Q: How does a small helical binder grip a surface where acidic side chains on strands lie beside loops offering tyrosine, proline and backbone groups? The target is a DUF3806 domain-containing protein from Planctomycetota, possibly just one domain of it.

Target sequence: MPFNRINGFYVGAFQMPEKPEMTIDERNEELNEALTARLEQLKAVIEDQENQFKAMRLACDAMHAYRSEGMEDDQRNCIGEINWYVGMIKLKGGWRLCYAKDHEHYSWPGESIDWKPLVDCSIEERIDAVPHIGALREAIVKSKESLVPELEKAIEAVAKLTK

Starting minibinder: MTKKEALKIFRKQRQKKLSKLEKKGLLFLPSVRRKLRKRFAKIYDYIYDNAGDLTEEDINELFK

In silico complex, binder last:
Amino acid sequence: MPFNRINGFYVGAFQMPEKPEMTIDERNEELNEALTARLEQLKAVIEDQENQFKAMRLACDAMHAYRSEGMEDDQRNCIGEINWYVGMIKLKGGWRLCYAKDHEHYSWPGESIDWKPLVDCSIEERIDAVPHIGALREAIVKSKESLVPELEKAIEAVAKLTK
Amino acid sequence: MTKKEALKIFRKQRQKKLSKLEKKGLLFLPSVRRKLRKRFAKIYDYIYDNAGDLTEEDINELFK
Repeated sequence: MPFNRINGFYVGAFQMPEKPEMTIDERNEELNEALTARLEQLKAVIEDQENQFKAMRLACDAMHAYRSEGMEDDQRNCIGEINWYVGMIKLKGGWRLCYAKDHEHYSWPGESIDWKPLVDCSIEERIDAVPHIGALREAIVKSKESLVPELEKAIEAVAKLTK
Repeated sequence: MTKKEALKIFRKQRQKKLSKLEKKGLLFLPSVRRKLRKRFAKIYDYIYDNAGDLTEEDINELFK
């Protein structure tokens, strides 16, 4: 049965000896090793990108919405959205590259987004989010641009207290 | 219009407003997000309750 093996050779009357095949258990072990290696590599590149964003000197949270899906009731009325975010968010341990899947009900909007460090997310969540983290460079710059005028307003407000 | 139609227009207008504010870098301020979500909730509730009496233009005006 292994007639479409290495090199794609297929001969209805093969004259070559049969190769040993891996058992399912042996294939599983080899795949476990490959997965472990790839997950360590993924963690390393995520942490490297996190450090690169930190080197930009974060002043406030920066985030990017990369996917949105509608939520409907039983009568197919729109009642909310599911939004996927990546972000550089200040958590208790410092600035972290984070992911969030946020369920927003239009009538009962939540107060905050539940951010989780991307390295702590599931494999599926990491695979889904990683293509979108590059957008955070622009988000970081834009967050600073919006912050500057707010700081100017705050400075003016305090200055008025001494006049 | 029907409620379903009206709420689809709501979602379209909401996304349009959010996209504008994202391009200006304003969505990252928590106070901006909180105020906006409250405004959208009021608009949503109004449309939900009054869809039969609304046109698309009426709904678009709520976002101006």

A: It needs partners for the acids and nonpolar groups shaped to fit the loops. All structures and binding effects here are computed, so they are plausible estimates rather than measurements.

Q: Each variant is built on the best design so far, the incumbent, and compared with it. What does L7W/R37Y do to the starting design?

A: In helix 1, binder L7 touches target N77. In helix 2, R37 forms salt bridges with target D102 and E104, rests on P109 and hydrogen-bonds to the G110 backbone. The variant ranks lower. W7 moves to target C78, while Y37 retains only packing against E104 and P109. Binder R11 and R14 also lose a salt bridge each, so poorer charge pairing may contribute.

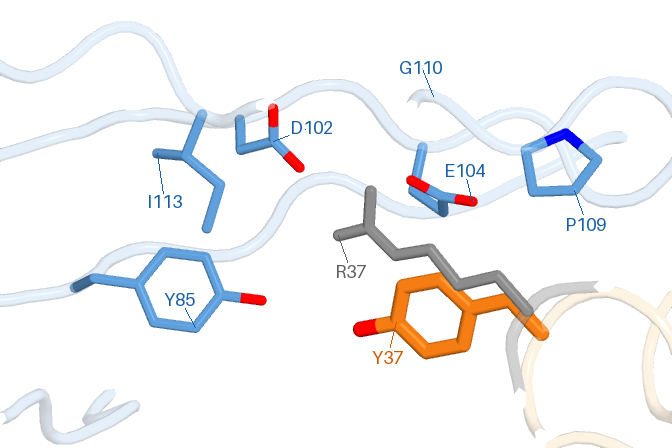
R37Y beside target D102, E104 and P109, with the old side chain gray, the new one orange and target residues blue. Only one of the repeated predictions is pictured each time, with dashes for its possible hydrogen bonds; the text counts only contacts that most of the models share.

Q: What about R37W/Y44Q?

A: Besides R37 with its salt bridges, this replaces helix 2's Y44, which lies against target I79, Y106 and S107 and hydrogen-bonds to the C78 backbone. The pair is predicted to weaken binding greatly. No reliable pose emerges, though losing a charge and an aromatic contact together is a plausible cause.

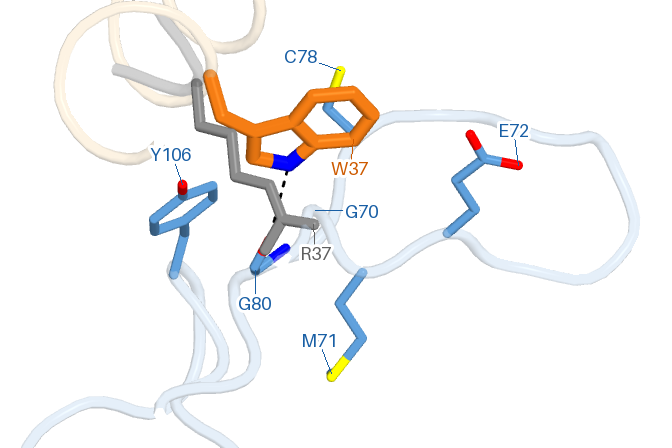
R37W near target G70, C78 and Y106, with the old binder laid onto the new pose.

Q: And two histidines, R11H/R37H?

A: R11, in helix 1, bonds to target S68 and pairs with E81, much as R37 pairs with D102 and E104. The predicted effect is negative. The binder's placement is uncertain, but shorter, mostly neutral histidines may be unable to replace both arginines at once.

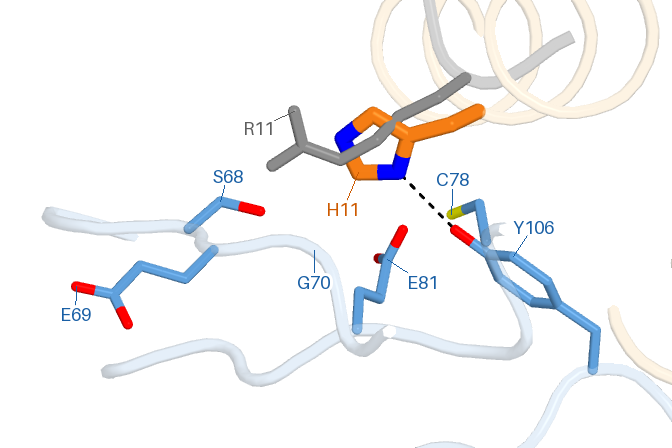
R11H with target S68, G70 and E81.

Q: How does L29F/Y44F fare?

A: The binder's loop residue L29 touches target E150, and Y44 has its bond to the C78 backbone. This variant ranks higher and becomes the incumbent. F29 settles against target S146 and L147, while F44 gives up the bond but keeps the ring contacts. Better loop packing may explain the gain, although neither mutation is isolated.

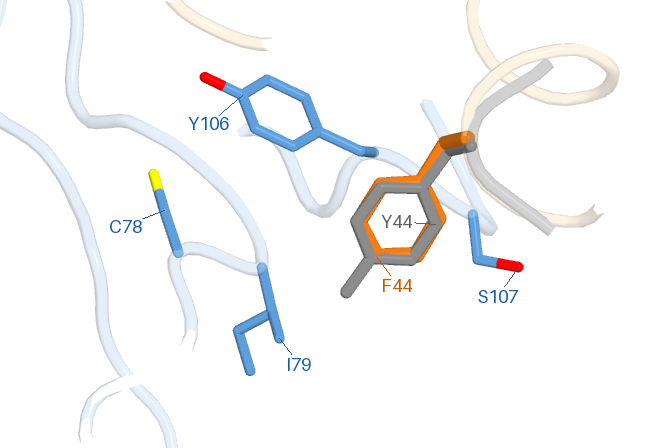
Y44F among target C78, I79, Y106 and S107.

Q: With those carried forward, what follows from K4L/L7A?

A: Binder K4 sits near the like-charged target R76 and bonds through its backbone to N77, while L7 touches N77 and C78. The change is predicted to be severely damaging, leaving no trustworthy pose. Perhaps losing leucine's packing outweighs any relief from repulsion.

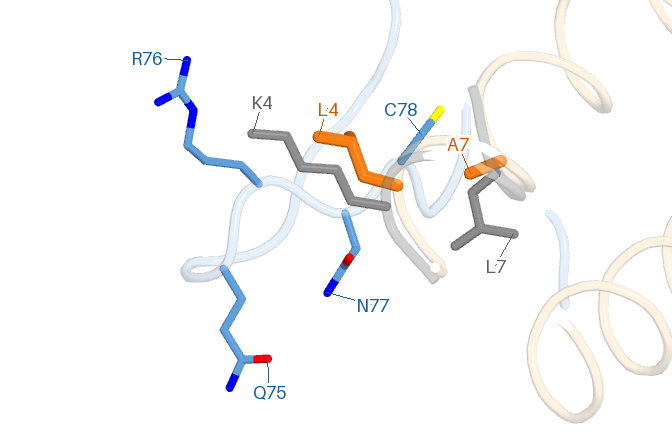
K4L/L7A beside target R76, N77 and C78.

Q: What does E22Q do?

A: E22, in helix 1, hydrogen-bonds to target H64. The mutation is predicted to be tolerated, and the incumbent stays. Q22 has no lasting contact, suggesting that this bond contributes little.

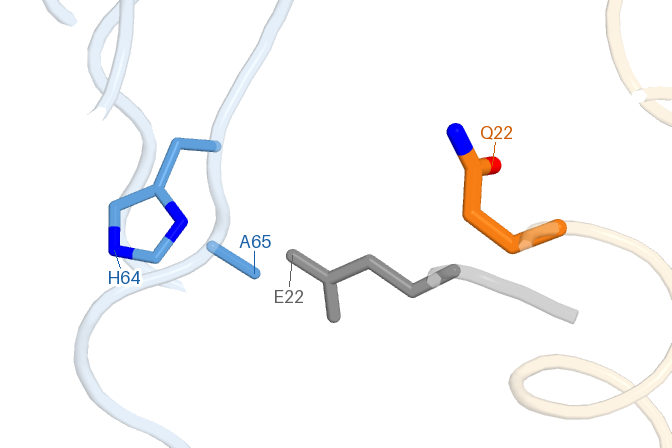
E22Q near target H64 and A65.

Q: And L7W/F10V?

A: Along helix 1, L7 meets target N77 and C78, and F10 leans on Y106. The variant ranks far lower and cannot be placed with confidence. Added bulk at one position and lost aromatic surface at the other could both hurt.

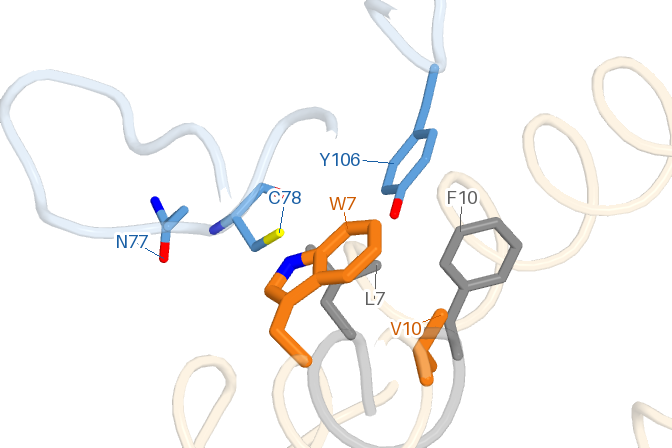
L7W/F10V with target N77, C78 and Y106.

Q: What happens with K3L/A41F?

A: Binder K3 touches target N77, and A41 in helix 2 nestles against S107 and P109. Predicted binding weakens sharply. With no dependable pose, the cause is a guess, but phenylalanine may not fit where a methyl group does.

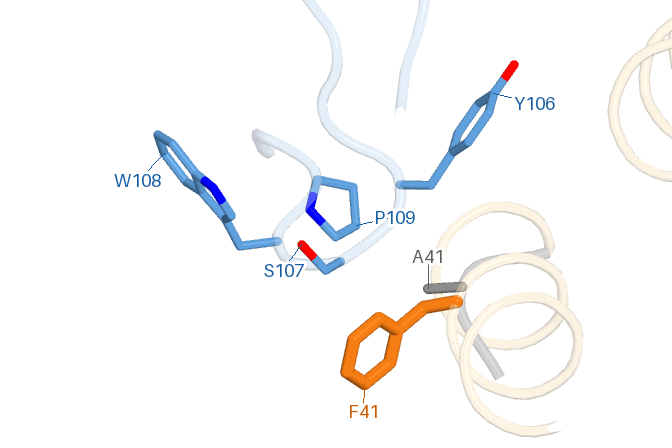
A41F beside target Y106, S107, W108 and P109.

Q: How about L7F/F28Y?

A: L7 contacts target N77 and C78, while F28 in the binder's loop sits among target A62, M63, A139, K142 and S143. The predicted effect is strongly negative. F7 loses C78, Y28 loses K142, and binder K4 loses its backbone bond to N77. Either the new ring or the new hydroxyl could disturb the fit.

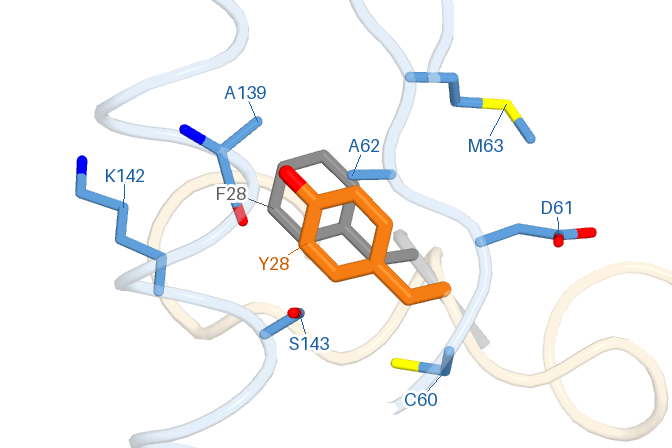
F28Y among target A62, M63, A139, K142 and S143.

Q: Does E22D matter?

A: It shortens the acid that bonds to target H64. The ranking is essentially unchanged, so E22 stays. D22 only grazes target K142, again implying that the bond is dispensable.

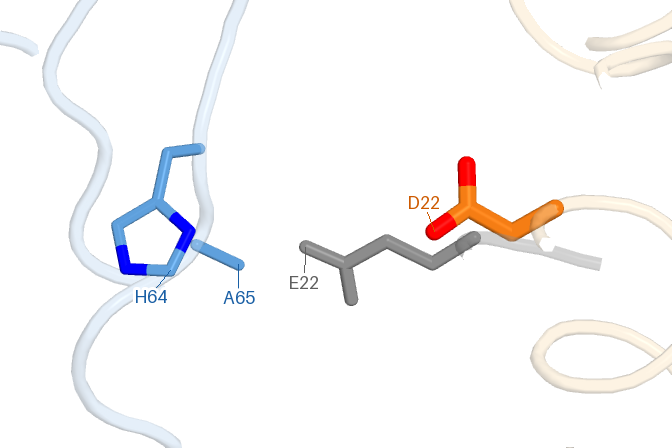
E22D near target H64 and A65.

Q: And L26M?

A: L26, in the binder's loop, just brushes target S146. The predicted effect is neutral, and leucine is retained. Methionine finds no steady partner, so the position is probably peripheral.

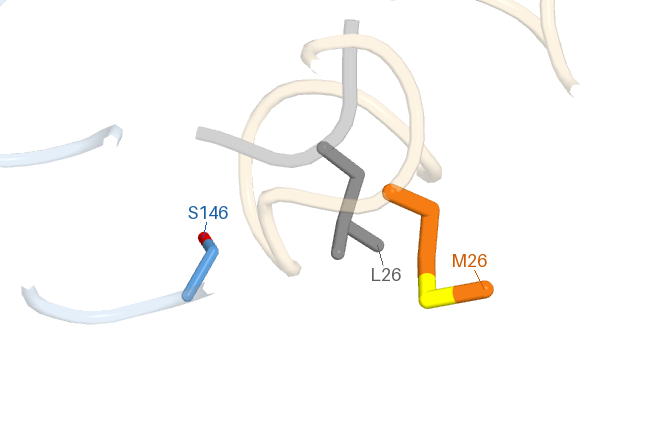
L26M near target S146.

Q: What does L7W do alone?

A: It replaces the leucine lying against target N77 and C78, and is predicted to be highly damaging. The pose is unresolved, but here the loss belongs to one mutation. The indole is probably too large to sit against this target loop.

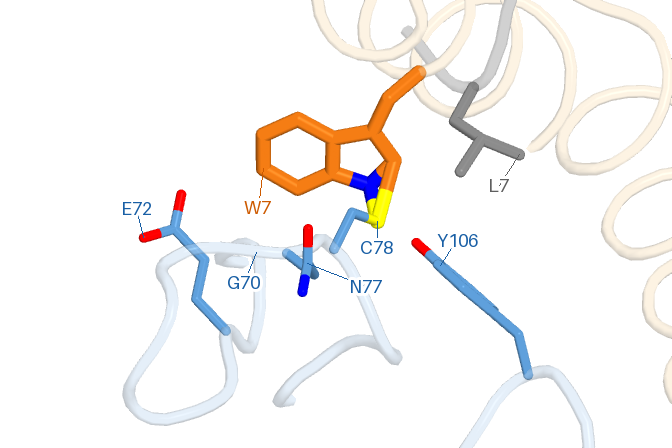
L7W with target N77, C78 and Y106.

Q: What about L7M/R37H?

A: L7 has those same contacts, and R37 pairs with target D102 and E104. The variant ranks about level and is not adopted. M7 keeps C78, H37 keeps only P109, and binder Y48 gains a bond to target D73. Flexible methionine may fit where rings do not. The new bond might offset the lost salt bridges, or those may matter less than they appear to.

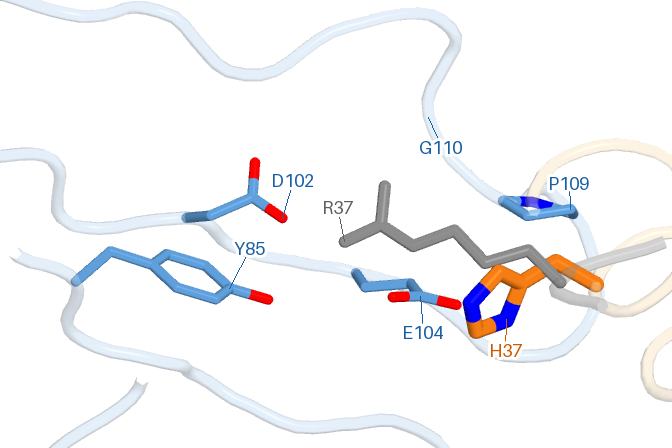
R37H beside target D102, E104 and P109.

Q: How does L27P/F44Y compare?

A: Binder L27 skims target M63, and F44 rests on I79, Y106 and S107. The pair is predicted to strengthen binding and is carried forward. P27 meets target S146, and the restored Y44 regains its bond to the C78 backbone. Binder F29, R33 and R34 pick up target C60, I113 and E111, respectively. Proline may stiffen the loop in a useful shape, though its share cannot be separated from tyrosine's.

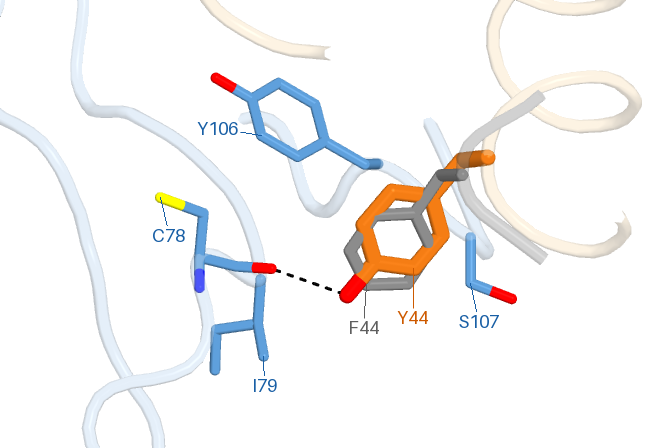
F44Y among target C78, I79, Y106 and S107.

Q: And E22R/D45F?

A: E22 now only grazes target K142, while D45 in helix 2 hydrogen-bonds to S107. This ranks much lower. R22 makes only glancing contacts, and F45 touches S107 without bonding. Binder Y44 also loses its backbone bond, so disrupted polar contacts along that target loop are a likely contributor.

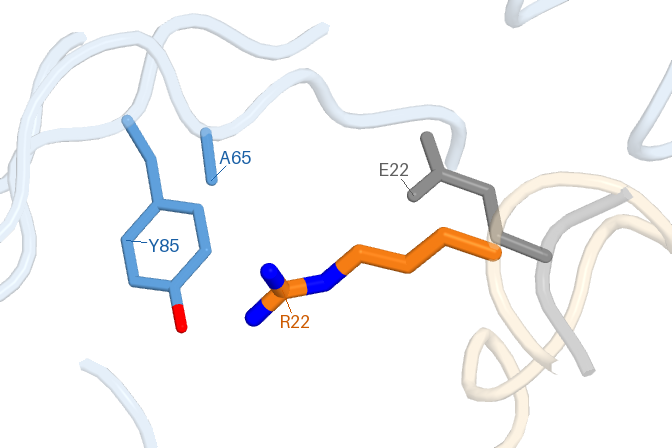
E22R near target A65 and Y85.

Q: What comes of F10L/R34K?

A: Binder F10 lies against target Y106, and R34 in helix 2 against E111. Binding is predicted to weaken. L10 still reaches Y106, but K34 has no stable partner, and binder R37 loses a bond to target Y85. Both replacements are smaller and may cover the target's loop less well.

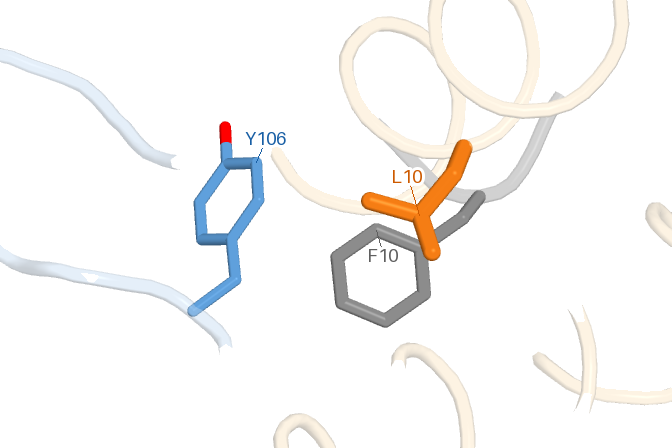
F10L beside target Y106.

Q: What about R14H?

A: R14, in helix 1, forms salt bridges with target E81 and E104 and touches Y106. The mutation is predicted to be advantageous, giving a new incumbent. H14 hydrogen-bonds to both acids and lies against E81 and Y106. Binder Q15 gains a bond to target N83, while E22 and R37 gain bonds to the target backbone. The compact ring may satisfy the acids while letting its neighbours seat better.

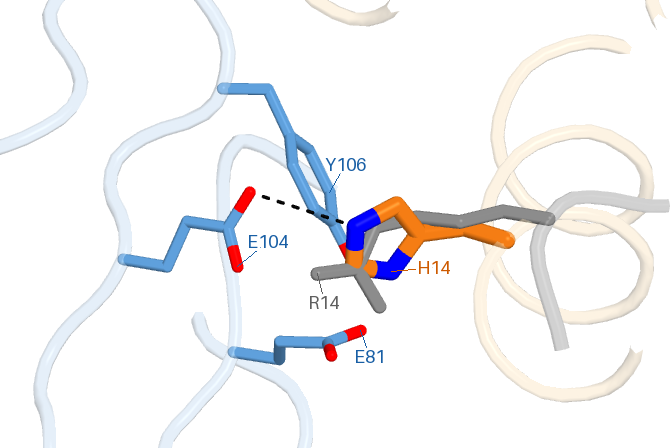
R14H with target E81, E104 and Y106.

Q: And R11Q/P27L?

A: R11 pairs with target E81, bonds to S68 and touches G70, while P27 now lightly brushes target C60 and S146. The predicted effect is large and negative. Q11 bonds instead to target Y106 and the G80 backbone, and L27 takes over target M63 from binder F28. The missing salt bridge, the rearranged loop or both could be responsible.

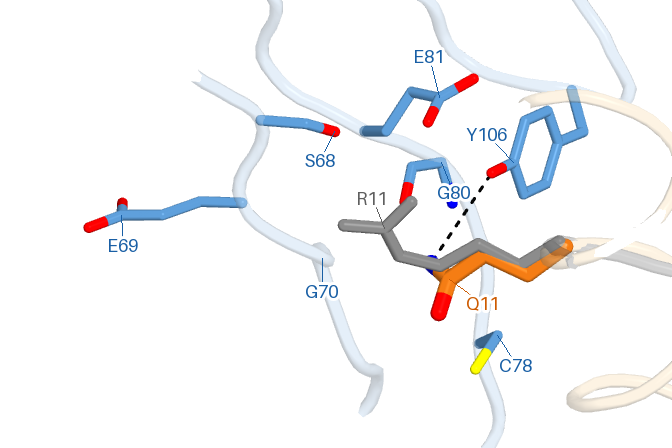
R11Q among target S68, G80, E81 and Y106.

Q: How does Y44F/N60K turn out?

A: Y44 bonds to the target's C78 backbone and touches Y106, whereas binder N60 in helix 3 has no regular contact. The ranking hardly moves, and the incumbent stands. F44 lies against target I79, Y106 and S107, and K60 stays unengaged. The ring seems to matter more than its hydroxyl.

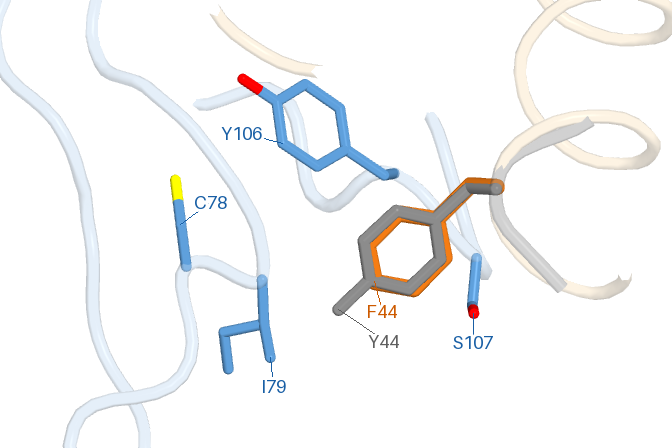
Y44F with target C78, I79, Y106 and S107.

Q: Which design ranks highest overall?

A: The one carrying R14H/L27P/L29F, with position 44 back to tyrosine. It ranks far above the start, and its interface is predicted with confidence.

Final sequence: MTKKEALKIFRKQHQKKLSKLEKKGLPFFPSVRRKLRKRFAKIYDYIYDNAGDLTEEDINELFK

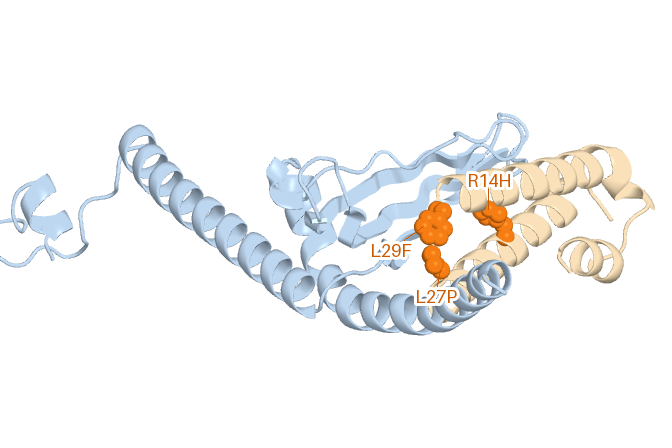
The final complex, with the target pale blue, the binder pale orange and the side chains changed by R14H/L27P/L29F as orange spheres.

Q: So what does this target want from a binder?

A: The predictions favor polar partners for target E81, D102 and E104: arginine at binder positions 11 and 37, glutamine at 15, and histidine over arginine at 14. Histidine at 37 is tolerated alongside L7M. Against the target's loops, they favor aromatic rings at 10 and 44, leucine or perhaps methionine at 7, a small residue at 41 and a hydrogen-bonding aspartate at 45. The binder's loop does best with P27, F28 and F29, while 22 and 26 accept conservative changes.

The clearest thing to avoid is tryptophan at 7. The predictions also disfavor phenylalanine or alanine there, tyrosine at 28, phenylalanine at 41 or 45, and loss of R11, although those warnings all rest on paired mutations.